# Shaping a nanobody against a host attachment protein

The surface this nanobody covers lies near the C-terminus of its target, a host attachment protein. It comprises one face of a helix, a neighbouring strand and the loop between them, and it mixes charged side chains with exposed hydrophobic ones. All structures and binding outcomes here are computational predictions, and none has been measured.

The target: MKQIGIWLDKQETNGVVLNNGKESFFNIVSELDFYNPKGGARSKTKWGPQDVVQDSKYLEREKHQLKKYFEEIAEQVSDADELAIFGPAETPDKFLDALKTRHSRLADKVKKTETTDSMTQNQFKALVKKSFGADDR

The starting nanobody: QVQLQESGGGLVQAGGSLRLSCAASGSISSDYFMGWYRQAPGKQRELVAVIIRGNKFYADSVKGRFTISRDNAKNTVYLQMDSLRPEDTAVYYCNADDADDEALNYWGQGTQVTVSS

Structure prediction before any mutation:
């Protein structure tokens, strides 16, 4: 049985693989660019259509890069028998939604999604083991 | 060396509430997992809730009914159990677990929680 826990945000994914008593780790780095147009007060009504086009262009690029990032993660974990998804805010749910759309068989393997802050690699390994009942104590 | 002392167990009617406490003797870093497991007769021990720093994790069966919290000044972890059901009947064990050193894993002696209908 291959059990995989991942912690992901928009910048990176850290994974723990538990496979028949063997433990391994992986890391995936996102190429996602961040765009923050809300700091520009001039994007209000006076500059409307051109400002809207600029925001839409950045949002479409972000969506494309996020999709590419999520596909890379899905490929890395595609052979999981059980999957647990952690991360800040709504990120675990966003990834699960992406799996439901494009990787439905893998989405059926998801046992848990949970909002969490980052933690050390050893702490995350312990959490993944506890989540699957594999902590052996 | 750390010793864990549970308190707050007992008999309660379904729909009732209990608050379990677990006081640790000795220093436990906020970087330890602290939490609660339970074992019903004839069943395997199962995770109920754990806390590490500010991150809280619950078994699906108790999510929304139980709340874990930690008071670092008192070196104590709590489990507030609301809307109790007969299937919550078990011995509840406090646990403190250092992810960086597997030999540093401590258990209390357990406290009985019995939920009658």

Numbering runs sequentially along each chain and follows no antibody scheme. At the outset, binder F33 in CDR1 lies across target helix residues Q123, A126, L127 and K130. The target's K130 also forms a salt bridge with binder D97 and a hydrogen bond with binder Y37. CDR2 runs along the strand and loop, while CDR3 reaches the start of the helix at target N122. Every mutation is in the binder and is made on the best design so far.

## Design 1: I52L, R53F, D101N, N105L

In simulations of the complex, this variant is predicted to bind about as favorably as the starting design, which is retained. In CDR2, L52 keeps isoleucine's contact with target Q123 and adds M119, while F53 only grazes Q123. In CDR3, N101 stays unengaged and L105 settles against target R137. Binder E102 gains a salt bridge to target K125, but binder A99 leaves target N122. The added contacts bring no clear net benefit.

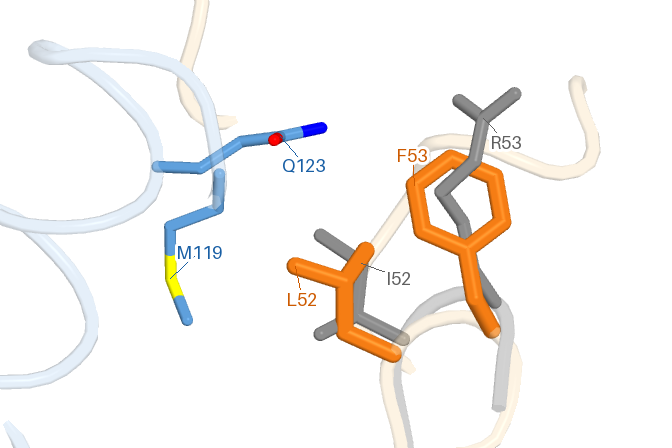
I52L and R53F near target M119 and Q123, with old side chains gray, new ones orange and target residues blue. These views use one predicted model apiece and draw its polar contacts as dashes; the text goes by what most predictions agree on, which may be fewer bonds.

## Design 2: D31Y, V50P

These mutations are expected to render the binder far less potent than the starting design, and no reliable complex is predicted. Binder D31 only brushes target Q123, as V50 does K130, so little direct contact is at stake. Proline removes a backbone hydrogen-bond donor and could distort the strand leading into CDR2, although its effect is not isolated.

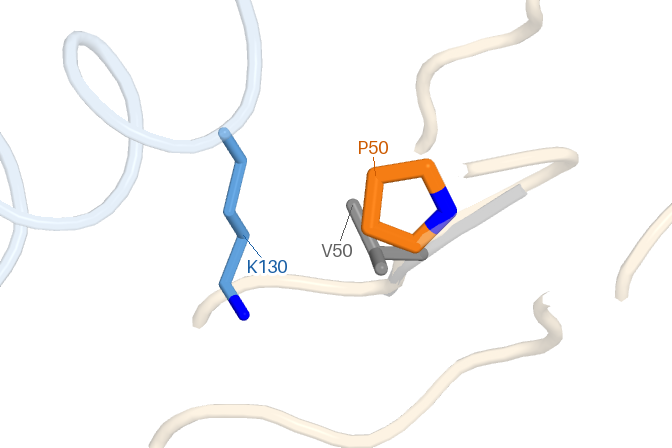
V50P near target K130, superimposed on the earlier pose.

## Design 3: I52V, F57Y, D97F, D100N

Set against the starting design, this variant has far inferior predicted binding and no dependable pose. All the mutated residues were in contact: I52 with target Q123, F57 with T116 and L127, D97 with K130, and D100 with N122. Phenylalanine cannot replace D97's salt bridge, which makes it a plausible culprit among several.

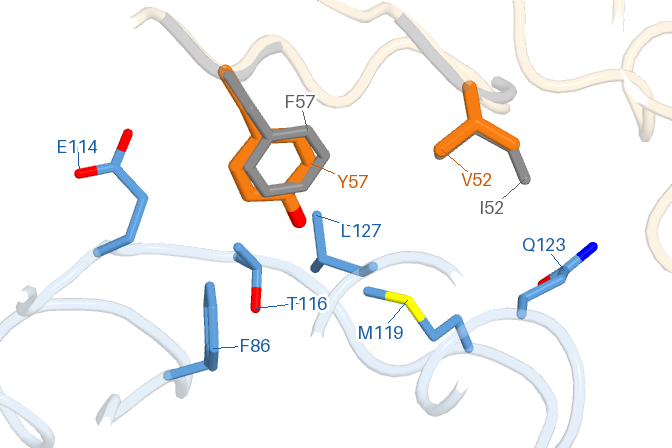
F57Y and I52V on the earlier pose, near target T116, Q123 and L127.

## Design 4: D31E, I52V, A99N, D100N

This variant is predicted to bind less avidly than the starting design. E31 gains hydrogen bonds to target Q123, V52 still rests on that residue, and binder D101 picks up target K125. In CDR3, however, N99 loses alanine's packing against target N122 and Q123, and N100 loses the hydrogen bond to N122. That release of the helix probably outweighs the gains.

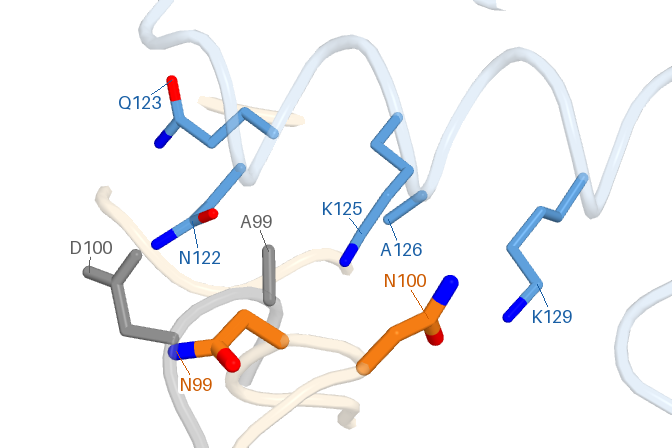
A99N and D100N beside target N122, Q123 and A126.

## Design 5: F33Y, F57V, D97P, N105F

Predicted affinity after these mutations is sharply reduced, and the binder cannot be placed reliably. Y33 adds a hydroxyl to the ring lying on the helix, V57 shrinks the side chain covering target T116 and L127, and P97 removes the charge facing K130. N105 had only skimmed target R137. With so much disturbed, the cause cannot be singled out.

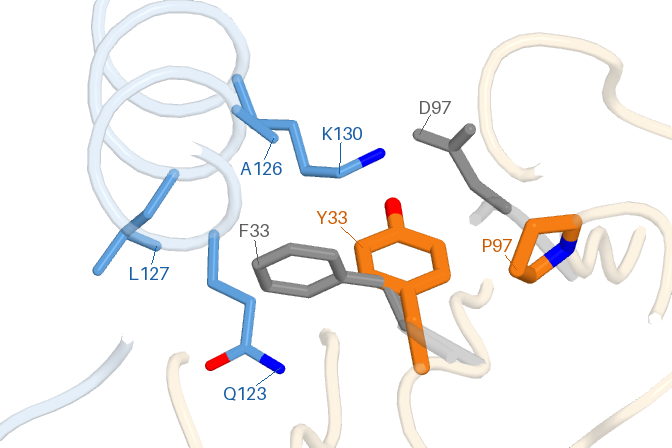
F33Y and D97P overlaid on the earlier pose, with target Q123, A126, L127 and K130.

## Design 6: D31Y, N55Q

In simulations, this variant is predicted to bind less favorably than the starting design. Y31, like the aspartate before it, hardly reaches target Q123. In CDR2, Q55 keeps the hydrogen bond to the backbone of target D117, but its packing shifts from T116 to D117. The shorter asparagine may simply fit this loop better.

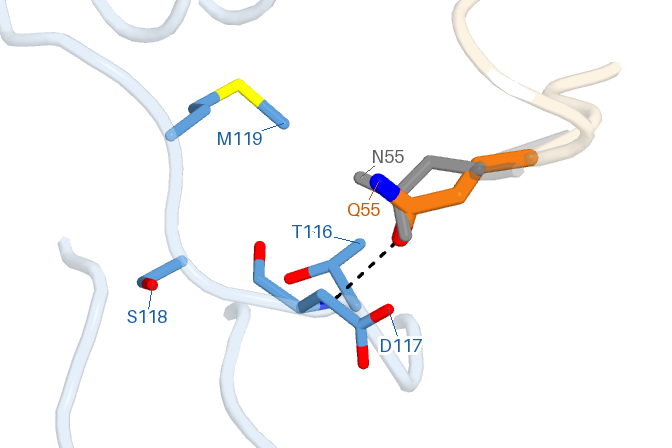
N55Q beside target T116, D117 and S118.

## Design 7: I52R, D100E

This pair is expected to leave the binder less potent than the starting design. R52 trades packing on target Q123 for a hydrogen bond, E100 keeps N122 while reaching T120, and binder N55 gains a hydrogen bond to target T116. Meanwhile, binder F33 loses target A126 and binder A99 loses N122. Surface hydrogen bonds compete with water and may be poor compensation for close packing on the helix.

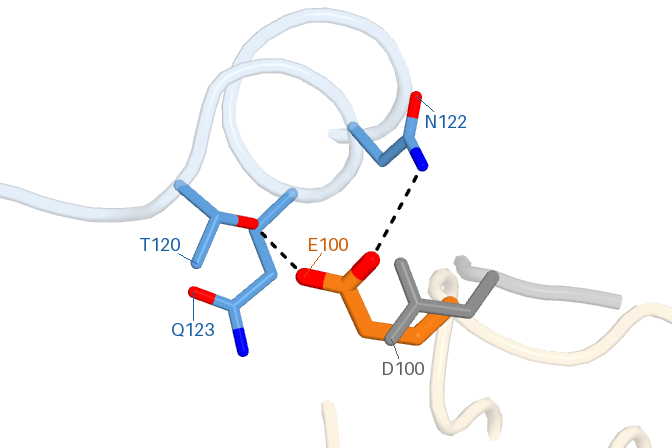
D100E with target T120, N122 and Q123.

## Design 8: F57Y, E102Q

Compared with the starting design, predicted binding is essentially indistinguishable, so neither mutation is kept. Y57 leaves target T116, retains L127, packs against F86, K112 and S131, and hydrogen-bonds to the S131 backbone. Binder D60 gains a salt bridge to target K112, while Q102 gives up a marginal contact with K129. Tyrosine appears tolerated here, suggesting that it was not the main problem in design 3.

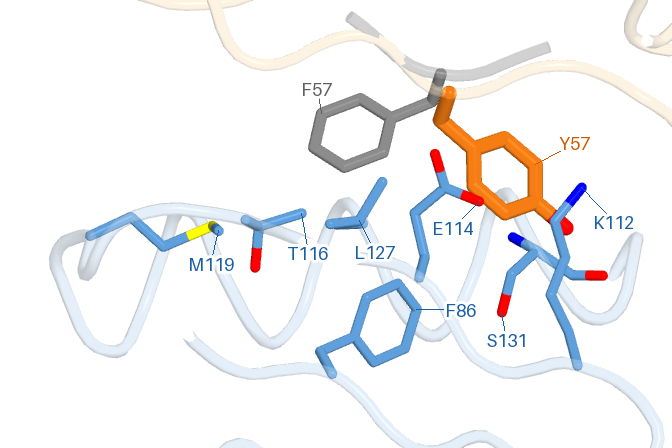
F57Y among target F86, K112, T116, L127 and S131.

## Design 9: F57E, D100N

This variant is expected to bind far less avidly than the starting design, and no credible pose emerges. E57 puts a carboxylate where a ring covered target T116 and L127, close to the acidic E114. Both burying that charge and repelling E114 could be costly. D100N also alters the partner of target N122, but design 4 still docked with it, so suspicion falls mainly on E57.

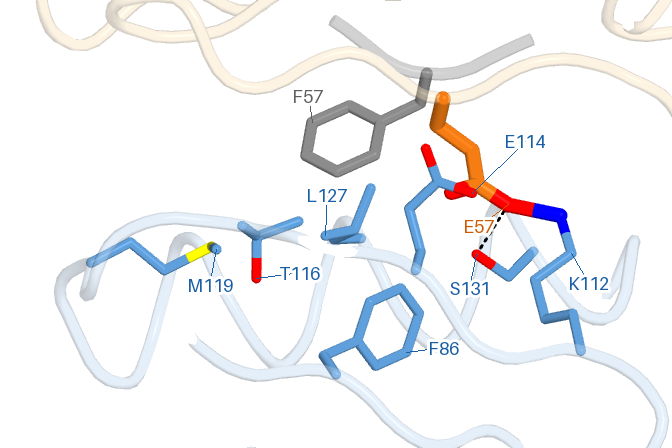
F57E near target E114, T116 and L127.

## Design 10: F33Y, D97S

Computed affinity after this pair is greatly reduced, with no trustworthy pose. Serine is short and neutral, and cannot form the salt bridge to target K130. The hydroxyl of Y33 may also sit poorly against the helix near L127. As in design 5, both positions change together, so their effects remain entangled.

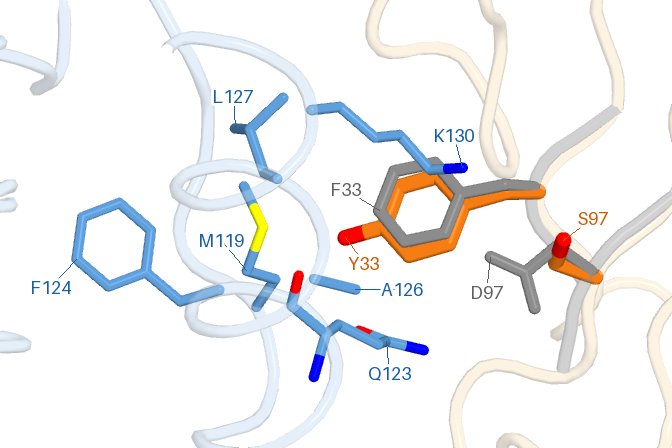
F33Y and D97S placed on the earlier pose, near target Q123, L127 and K130.

## Design 11: D97N, D100N

In the modelled complex, this variant is predicted to bind less favorably than the starting design. Asparagine keeps roughly the shape of aspartate without its charge. N100 still hydrogen-bonds to target N122, whereas N97 falls from a salt bridge to a glancing contact with K130. This is the clearest hint that the charge at 97 matters, though neutralizing 100 may contribute.

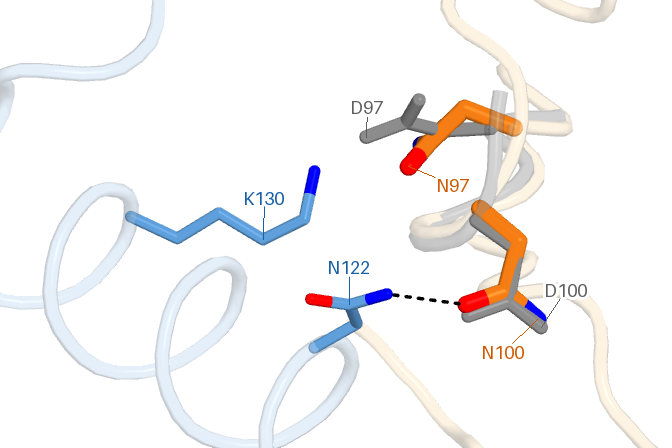
D97N and D100N with target K130 and N122.

## Design 12: I52L, A99P

These mutations are predicted to render the binder more potent than the starting design, and the variant becomes the best design so far. L52 packs against target Q123 as isoleucine did. P99 keeps alanine's contacts with target N122 and Q123 and extends to A126. Its ring offers more nonpolar surface and may stiffen CDR3. Since I52L also appeared in the neutral design 1, proline is the likelier contributor, but it is never tested alone.

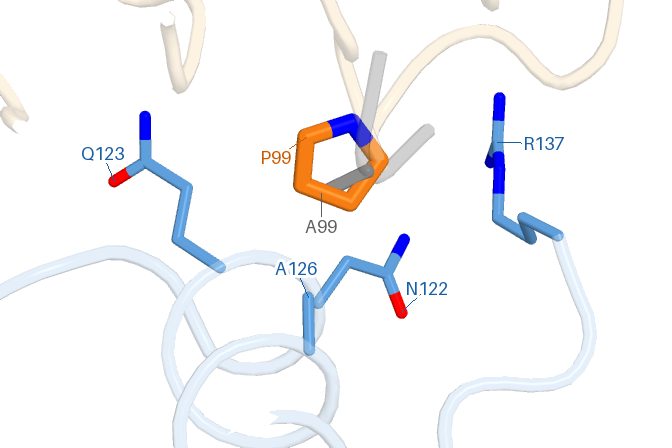
A99P against target N122, Q123 and A126.

## Design 13: V50L, F57L

Set against design 12, this variant has superior predicted binding and is carried forward. L50 packs against target K130, as valine does in design 12. L57 keeps L127 and exchanges T116 for F86 and K112, and binder D60 forms a salt bridge with that lysine. Binder Y37 loses its hydrogen bonds to target K130 and D135. Leucine may sit more comfortably between helix and strand, but design 8 gained similar contacts without benefit, so contacts alone do not explain the result.

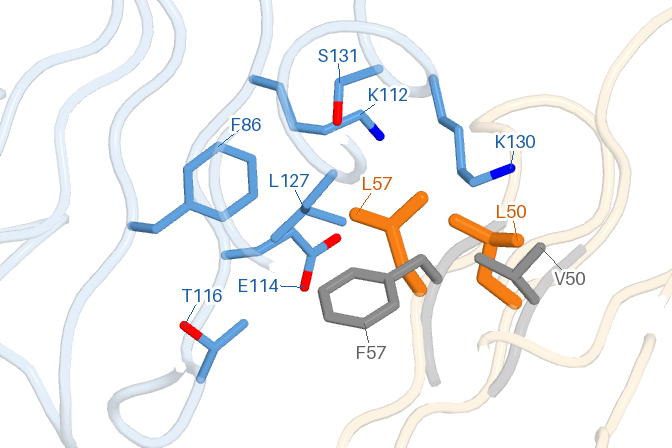
F57L and V50L with target F86, K112, L127 and K130.

## Design 14: L52S, L57W, D100L, N105H

This variant is expected to bind far less avidly than design 13, and its position on the target is unresolved. S52 offers little to pack against target Q123, W57 may crowd the space by F86 and L127, and L100 has no side-chain group to hydrogen-bond with N122. H105 changes a contact with target R137. Any of these could contribute.

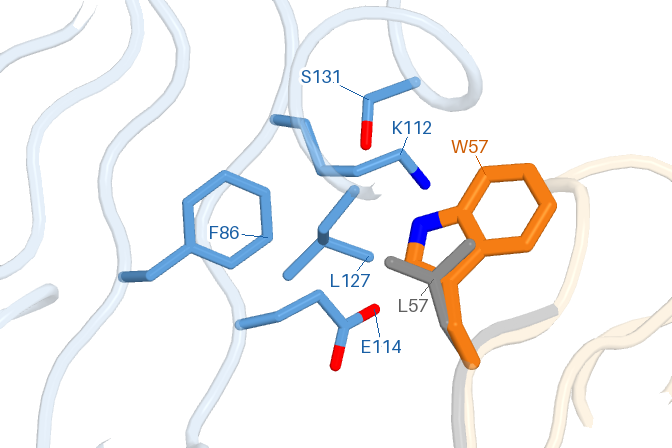
L57W superimposed on the earlier pose, near target F86, K112 and L127.

## Design 15: D31N, L50V, G54S, D98N

Predicted affinity after these mutations is improved over design 13, making this the best design so far. N31 hydrogen-bonds to target Q123, which D31 had engaged through a backbone hydrogen bond. S54 adds a hydrogen bond to target D117, while position 98 remains out of contact.

The restored V50 still packs against target K130, and binder Y37 recovers its bonds to K130 and D135, perhaps because valine leaves more room. Binder L57 gains K130 and loses F86, and binder N105 leaves R137. A close approach between like charges, binder D97 and target D135, also disappears. No single mutation can take the credit.

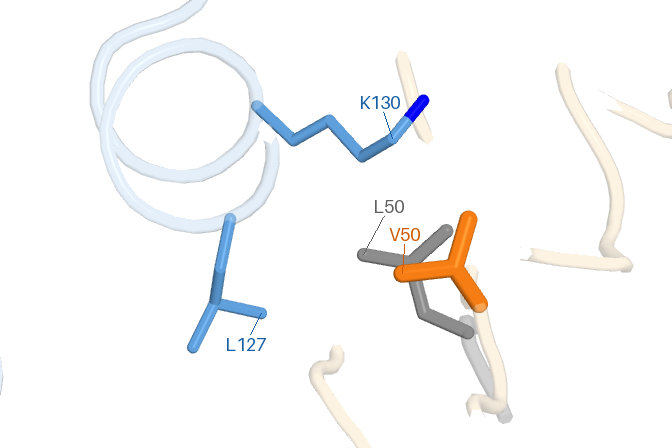
L50V beside target L127 and K130.

## Design 16: N55K, P99Q

In simulations, this variant is predicted to bind far less favorably than design 15 and finds no reliable pose. K55 replaces the asparagine fitted against target T116 and D117, and Q99 replaces the compact ring on N122 and Q123. Both new side chains are longer and more flexible. Designs 4 and 6 also lost ground with larger polar residues at these positions, suggesting tight fits.

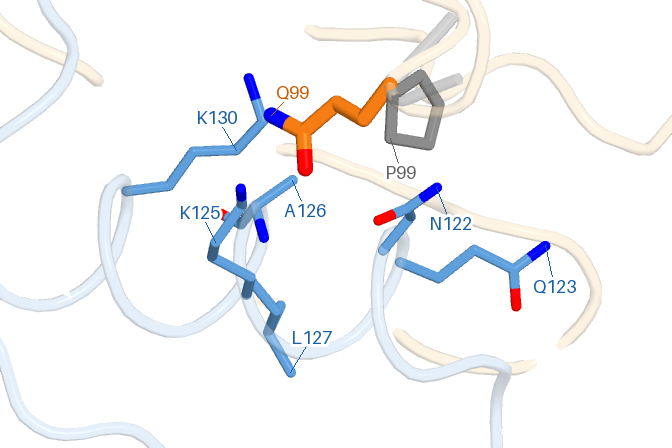
P99Q overlaid on the earlier pose, near target N122, Q123 and A126.

## What the target wants from a binder

The best design overall is design 15, which carries D31N, I52L, G54S, F57L, D98N and A99P. It is predicted to bind far better than the start, with a confidently modelled interface.

Its sequence: QVQLQESGGGLVQAGGSLRLSCAASGSISSNYFMGWYRQAPGKQRELVAVILRSNKLYADSVKGRFTISRDNAKNTVYLQMDSLRPEDTAVYYCNADNPDDEALNYWGQGTQVTVSS

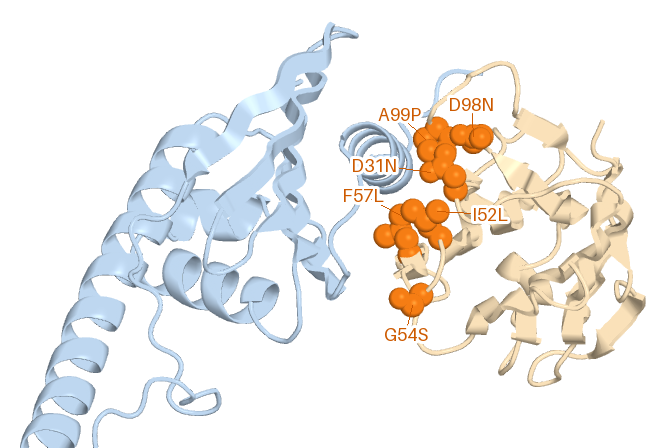
The final complex, with the target pale blue, the binder pale orange and side chains that differ from the start as orange spheres.

The predictions favor a binder built around target K130. Binder D97 supplies the opposite charge, Y37 a hydrogen bond, and F33, L47, V50 and L57 the packing around it. Every design that replaces D97 fares worse, though always with other mutations present.

Along the helix, they favor close nonpolar contact from binder F33, L52 and a compact residue at 99, with proline in the best design. Binder 57 suits leucine against target L127 and K112, while phenylalanine and tyrosine are workable.

At the edges, short polar side chains are favored: binder N31 for target Q123, S54 and N55 for the loop at D117, and D100 for N122. The binder's framework residues D60 and K63 pair with target K112 and E114 and, like the backbone hydrogen bond from Y58 to K112, are not probed by mutation.

The predictions argue against neutralizing 97, enlarging 55 or putting larger polar residues at 99, and more tentatively against proline at 50 and glutamate or tryptophan at 57. Extra peripheral contacts do not appear to repay a looser hold on the helix.